The target was a MerR family transcriptional regulator from Alphaproteobacteria, possibly a single domain of it: MEKHPTAYRTISEVAREVGLEPHVLRFWESKFPQLQPLKRAGGRRYYRPEDVETIAAIRELLHERRFTIEGARRALSGQDVPESELRSILEELRDIRALMNTNVV

The starting binder was a 118-residue nanobody: QVQLQESGGGLVQAGGSLRLSCAASGTIFIVSTMGWYRQAPGKERELVAGIGFAGTTNYADSVKSRFTISRDNAKNTVYLQMNSLKPEDTAVYYCAASKGAGRRPAYWGQGTQVTVSS

A model of the two together, with the target as the first chain:
């Protein structure tokens, strides 16, 4: 029962599947109330399929969409995200382009 | 604000196939769970298939192996491929999306009619 292949994953298995280090997953557990893996005797973590979905969502928000942790928490709960929590790569690229294109326009 | 637009419904003979599409608009769908529900006349709306952001799927027993749900996250679009259709599949099909990472439907499309003739 401990390693049911269709229902649960260990932290190492999830880390490999999503391309993260296990310590990143443990850090996210402390920051995201939506991520609460099952803990068994000996303190070993087991991740349900919905936990893997939540991890993938956190990764998208933080790494691809550049949300702050607070912004990602709000988005995961379905709340509006203040602009201060949505620092996008687009904003950074605009700043870089403005420095490079000062004499084009 | 949030809008879901279904398409692809219609009339088809038993044994035939249809593909439903649902396009979602709005930024809150970045991580939403999406799904298809159906409602036949005089019956309650029931889950047909659901799909999470990372592709985890679930199906009602009555459609398992005949229907396939899929998702294109770049287009915020979910699809339902319906094969081996039966008259009992006749219903209005609704697209649904959760709020945030929850799984409970919070937003609904207007529905598309699927009619399967004998």

The site was mostly helical, taking in the target's stretch around Glu53 to Arg65 and the helix end at Leu76. Residues are numbered sequentially along each chain, without an antibody numbering scheme. All structures and outcomes here were computed, and none was measured.

In the nanobody's CDR1, Ile30 lay against the target's Arg65, and Val31 against Ala57 and Leu61. In CDR2, the backbone from Phe53 to Thr56 and the Thr56 hydroxyl hydrogen-bonded to the target's Glu53, while the Phe53 ring covered Ala56 and Glu60. In CDR3, Ala101 made a backbone-to-backbone hydrogen bond with Leu76, and Arg103 met Glu50. This design was the first template, meaning the best design so far, on which each variant was built and against which it was compared.

Lys99→Tyr/Ala101→Gly, in CDR3, ranked lower. Lys99 had only grazed the target's Leu76 and Gly78, whereas Ala101 had both leaned on Leu76 and bonded to it. Glycine removes a methyl group and loosens the backbone, which may have weakened that hold, but the variant could not be placed reliably enough to tell.

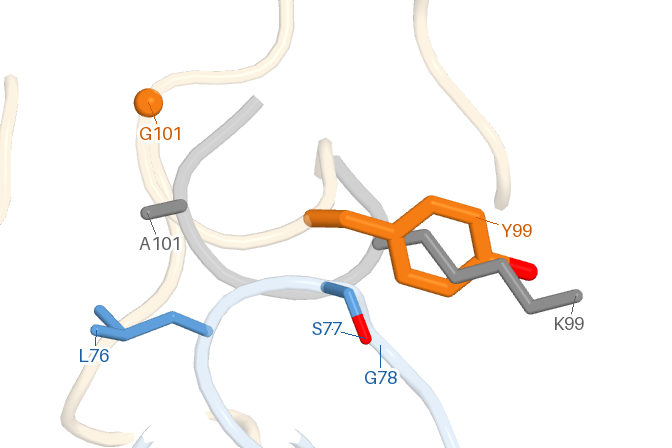
Lys99→Tyr/Ala101→Gly is laid onto the template's pose near Leu76, Ser77 and Gly78, with old side chains in gray, new ones in orange and target residues in blue. Only one of the repeated predictions is pictured each time, with dashes for its possible hydrogen bonds; the text counts only contacts that most of the models share.

With Val31→Thr/Lys99→Phe, predicted binding was stronger. Threonine is shaped like valine but carries a hydroxyl, and position 31 exchanged the target's Ala57 and Leu61 for Ala75 and Leu76, hydrogen-bonding to the Ala75 backbone. Phe99 laid its ring against Ser77 and Gly78, where glycine's lack of a side chain leaves backbone open to a flat group.

Elsewhere, the binder's Thr27 reached Phe67 and Ile30 gained Ala57 and Glu60, while Ala101 lost its bond to Leu76. The interface seems to have settled differently, and either change could have contributed. This variant became the template.

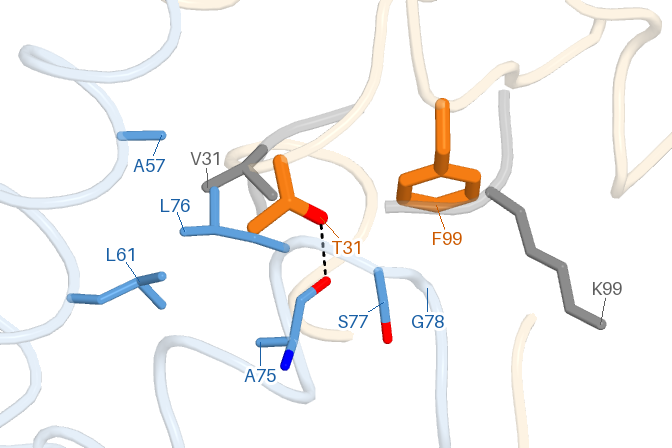
Val31→Thr/Lys99→Phe is shown with the target's Ala57, Leu61 and Ala75 to Gly78.

Thr31→Val/Ala101→Gly ranked worse. The restored valine touched the target's Leu61, Ala75 and Leu76 but could not hydrogen-bond to Ala75. Ala101 had by now only brushed Glu50, and glycine made no lasting contact. The missing hydroxyl is a plausible cause, although a more flexible CDR3 could also have mattered.

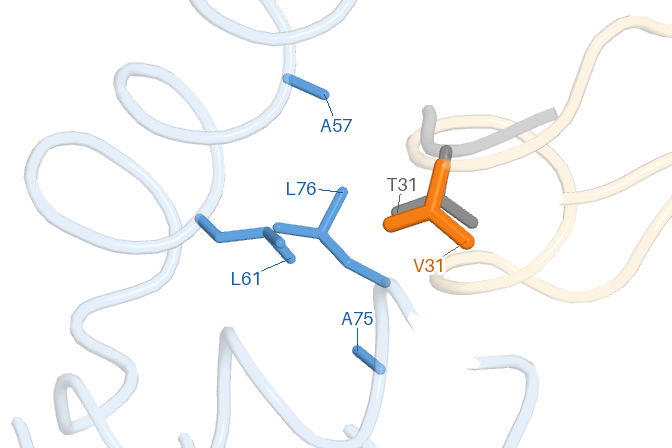
Thr31→Val is shown among the target's Ala57, Leu61, Ala75 and Leu76.

Gly55→Gln/Thr56→Ile was predicted to be severely damaging. Both original residues had offered backbone hydrogen bonds to the target's Glu53, and Thr56 had added its hydroxyl. No dependable binding geometry emerged. Glycine can adopt backbone angles that are costly for other residues, so glutamine may have distorted this CDR2 turn.

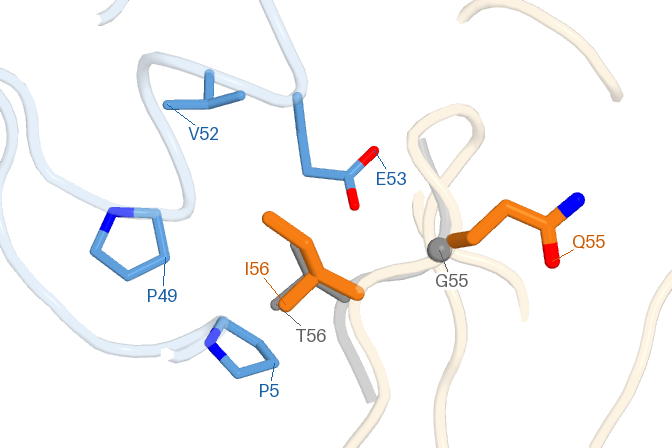
Gly55→Gln/Thr56→Ile is shown near the target's Pro49, Val52 and Glu53.

Phe53→Ile/Thr56→Ile ranked far lower, and its position on the target was uncertain. The binder's Phe53 had spread over Ala56 and Glu60, a surface that branched isoleucine may cover poorly. The Thr56 hydroxyl disappeared at the same time, so the two effects could not be separated.

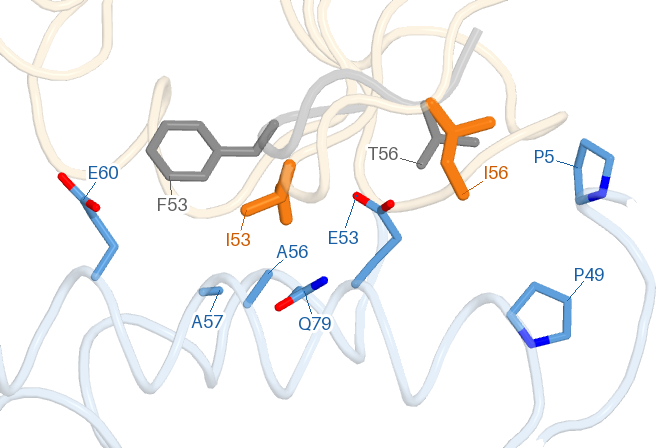
Phe53→Ile/Thr56→Ile is shown with the target's Pro49, Glu53, Ala56, Ala57 and Glu60.

For Phe53→Tyr/Tyr107→Phe, predicted binding was weaker. Tyr53 kept the backbone bond to the target's Glu53 and gained a hydrogen bond to Glu60, but no longer rested on Ala56. In CDR3, Tyr107 had hydrogen-bonded to the Gly78 backbone, which phenylalanine merely skimmed. A new bond to an exposed carboxylate, for which water competes, may have been too little to repay those losses.

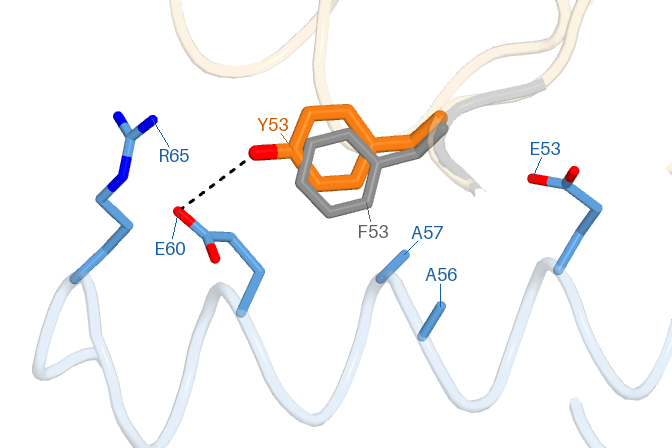
Phe53→Tyr is shown beside the target's Glu53, Ala56, Glu60 and Arg65.

Ala54→Val/Ala101→Glu ranked much worse and yielded no trustworthy complex. The binder's Ala54 had bonded to Glu53 through its backbone, and a branched side chain might disturb that close approach. Glu101 also put a negative charge where alanine had lightly touched the target's Glu50, inviting repulsion.

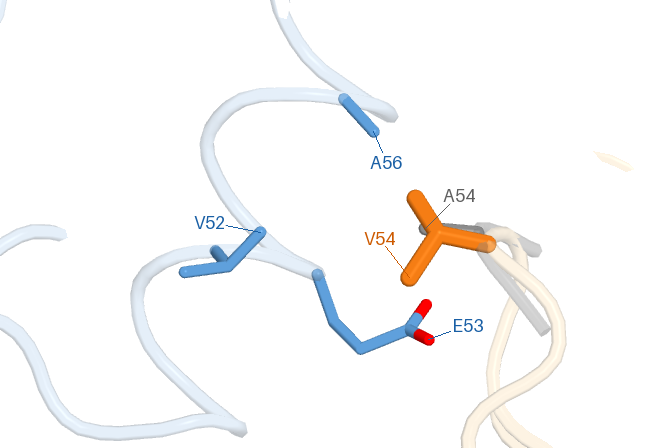
Ala54→Val is laid onto the template's pose near the target's Val52, Glu53 and Ala56.

Predicted binding fell sharply with Ile30→Val/Thr31→Met. Ile30 had spanned the target's Ala57, Glu60, Leu61 and Arg65, and valine is a carbon shorter. Methionine is longer than Thr31 and lacks the hydroxyl that had reached Ala75. Either could have spoiled the fit of CDR1, though the new contacts remained unresolved.

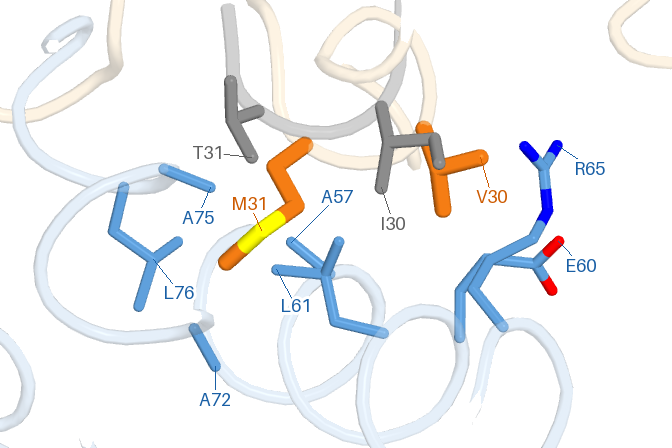
Ile30→Val/Thr31→Met is laid onto the template's pose beside the target's Ala57, Leu61, Arg65, Ala75 and Leu76.

Thr31→Val/Ala106→Asp ranked far below the template, without a well-defined pose. Valine again gave up the bond to the target's Ala75, but the earlier Val31 variant had lost less ground. Ala106 had no regular contact with the target, so the contacts do not explain the difference. Aspartate may have affected the shape of CDR3 or been unwelcome near an acidic site.

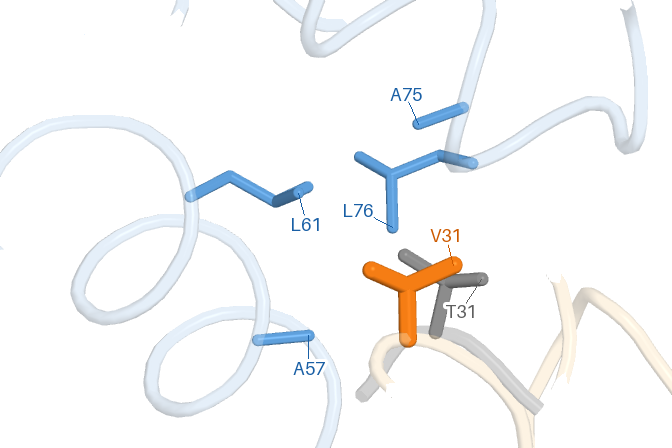
Thr31→Val is shown facing the target's Ala57, Leu61, Ala75 and Leu76.

The pair Thr31→Ser/Ala54→Gly was predicted to be strongly damaging. Serine keeps a hydroxyl but drops the methyl group of a residue that had nestled against the target's Ala75 and Leu76. Glycine could have made the backbone facing Glu53 more mobile. With no reliable placement, both explanations stayed tentative.

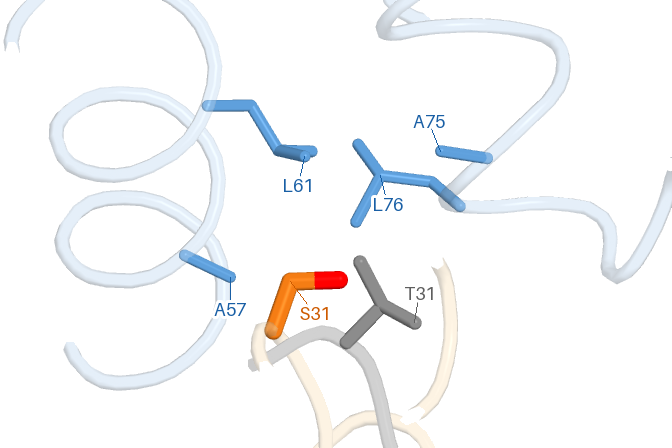
Thr31→Ser is shown with the target's Ala57, Leu61, Ala75 and Leu76.

Ala54→Met/Phe99→Gln also ranked much lower, and the complex was poorly determined. Methionine added bulk to the binder's turn around Glu53, while glutamine replaced the ring on Ser77 and Gly78 with a flexible polar chain. Larger and smaller residues at position 54 had now fared badly, though always alongside another change.

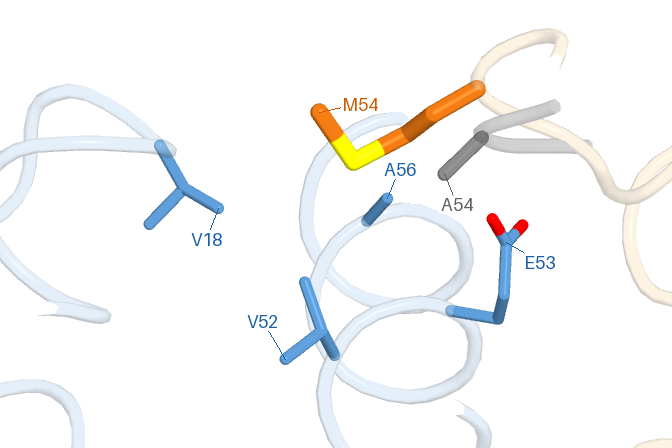
Ala54→Met is shown near the target's Val52, Glu53 and Ala56.

Gly52→Tyr/Phe53→Trp gave far weaker predicted binding and no convincing pose. The binder's Gly52 had sat just within reach of the target's Glu53, and Phe53 already lay against the helix at Ala56 and Glu60. Enlarging both may have crowded CDR2 away from its hydrogen-bonding partner.

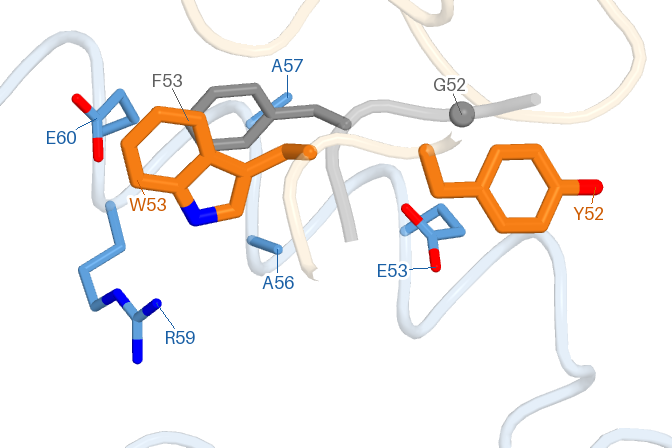
Gly52→Tyr/Phe53→Trp is shown against the target's Glu53, Ala56, Arg59 and Glu60.

Thr31→Arg/Phe99→Leu ranked far worse. Arginine brought a long, charged side chain to the nonpolar spot that Thr31 had occupied by the target's Ala75 and Leu76. Leucine stayed hydrophobic but lacked the flat face that Phe99 had presented to Ser77 and Gly78. Both were plausible mismatches, although the modelled complex was too uncertain to show either.

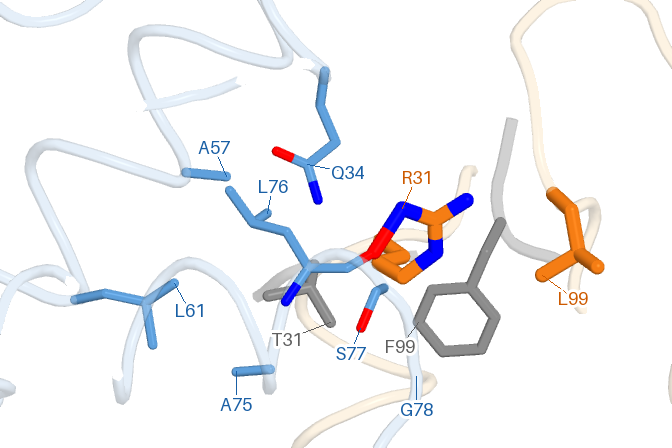
Thr31→Arg/Phe99→Leu is shown with the target's Leu61 and Ala75 to Gly78.

Thr31→Ala/Phe53→Val was predicted to do heavy damage, and the binder found no clear position. Alanine removed the hydroxyl that had bonded to the target's Ala75, and valine removed the ring over Ala56 and Glu60. Shrinking both probably left too little complementary surface.

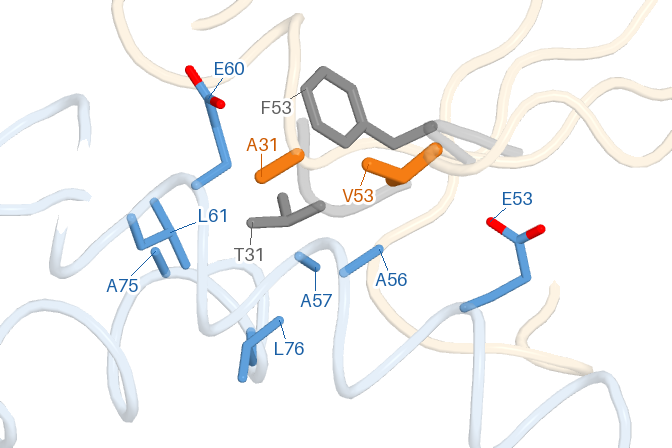
Thr31→Ala/Phe53→Val is shown with the target's Ala56, Glu60, Ala75 and Leu76.

Ile30→Val/Tyr107→Met ranked well below the template, with no credible pose. Methionine could not reproduce the Tyr107 hydroxyl's bond to the target's Gly78, and valine again shortened the side chain lying between Ala57 and Arg65. The poor showing of both Val30 variants suggested, without proving, that isoleucine's reach mattered.

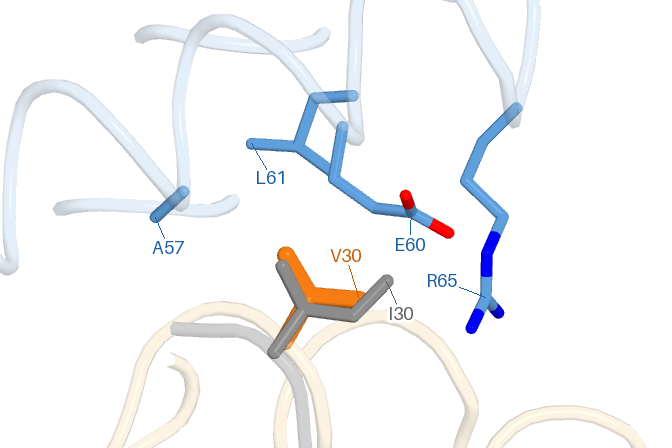
Ile30→Val is shown among the target's Ala57, Glu60, Leu61 and Arg65.

With Gly52→Tyr/Thr56→Ser, predicted binding was much weaker and the geometry unresolved. Serine retained a hydroxyl that could in principle bond to the target's Glu53, as Thr56 had. Suspicion therefore fell on the bulky Tyr52, present in another poorly ranked variant, though losing threonine's methyl group may also have hurt.

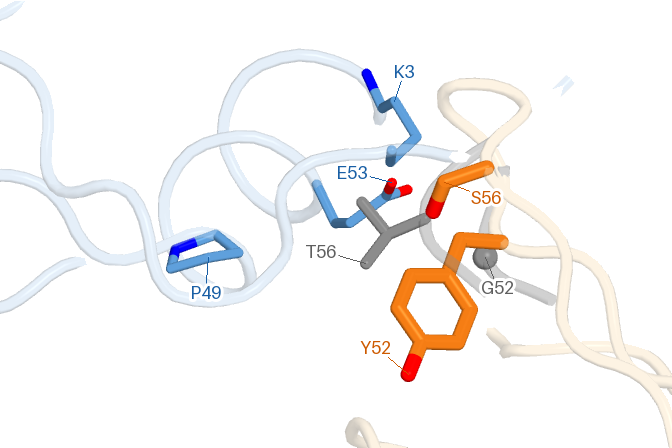
Gly52→Tyr/Thr56→Ser is shown near the target's Lys3, Pro49 and Glu53.

Thr56→Ile/Gly100→Tyr ranked higher. Ile56 gave up the side-chain hydrogen bond to the target's Glu53 but kept the backbone one, and extended its contact to the nonpolar Pro49 and Val52. Gly100 had made no consistent contact, whereas Tyr100 lay against Glu53 from CDR3.

The hydrogen bonds from the binder's Thr31 to Ala75, Gly55 to Glu53 and Tyr107 to Gly78 were also lost, so the added packing apparently outweighed them. Both changes were carried forward. Ile56 had ranked poorly alongside Gln55 or Ile53, which shows why a losing pair cannot condemn each of its members.

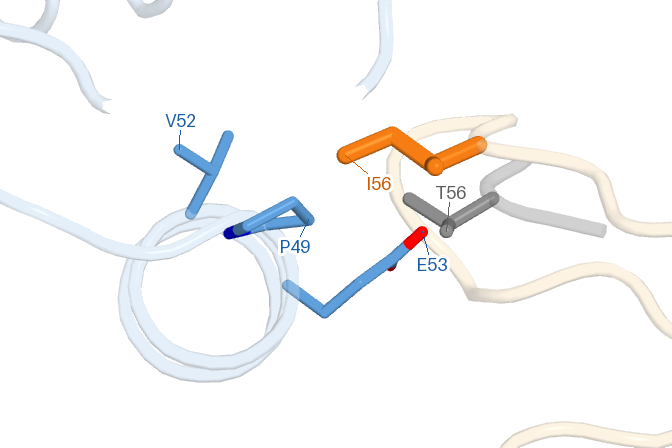
Thr56→Ile is shown with the target's Pro49, Val52 and Glu53.

This last variant was the best overall. It carried Val31→Thr/Thr56→Ile/Lys99→Phe/Gly100→Tyr and ranked far above the starting design, with moderate confidence in its predicted interface.

Its sequence was: QVQLQESGGGLVQAGGSLRLSCAASGTIFITSTMGWYRQAPGKERELVAGIGFAGITNYADSVKSRFTISRDNAKNTVYLQMNSLKPEDTAVYYCAASFYAGRRPAYWGQGTQVTVSS

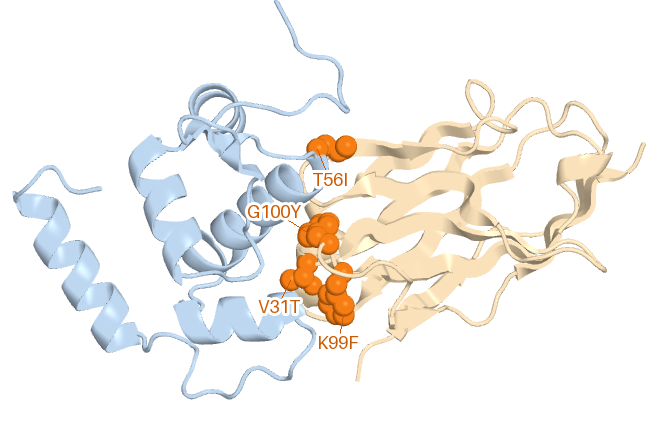
The final complex is shown with the target in pale blue, the binder in pale orange and the side chains that differ from the start as orange spheres.

Against this target, the predictions favor a binder whose CDR2 backbone hydrogen-bonds to the target's Glu53, with Gly52, Ala54 and Gly55 keeping that turn compact. Around it, they favor the binder's Phe53 over Ala56 and Glu60, a hydrophobic Ile56 by Pro49 and Val52, and Tyr100 against Glu53. In CDR1, they favor Ile30 across Ala57, Glu60, Leu61 and Arg65, with Thr27 by Phe67 and the compact Thr31 against Ala75 and Leu76. The flat ring of Phe99 suits the loop at Gly78.

The predictions argue against bulk at binder positions 52, 54 and 55, replacing Phe53, shortening Ile30, long side chains at 31, and acidic residues at 101 or 106. Since changes always came in pairs, these preferences are inferences. Overall, close packing around the backbone bonds to Glu53 appeared to matter more than keeping every other hydrogen bond.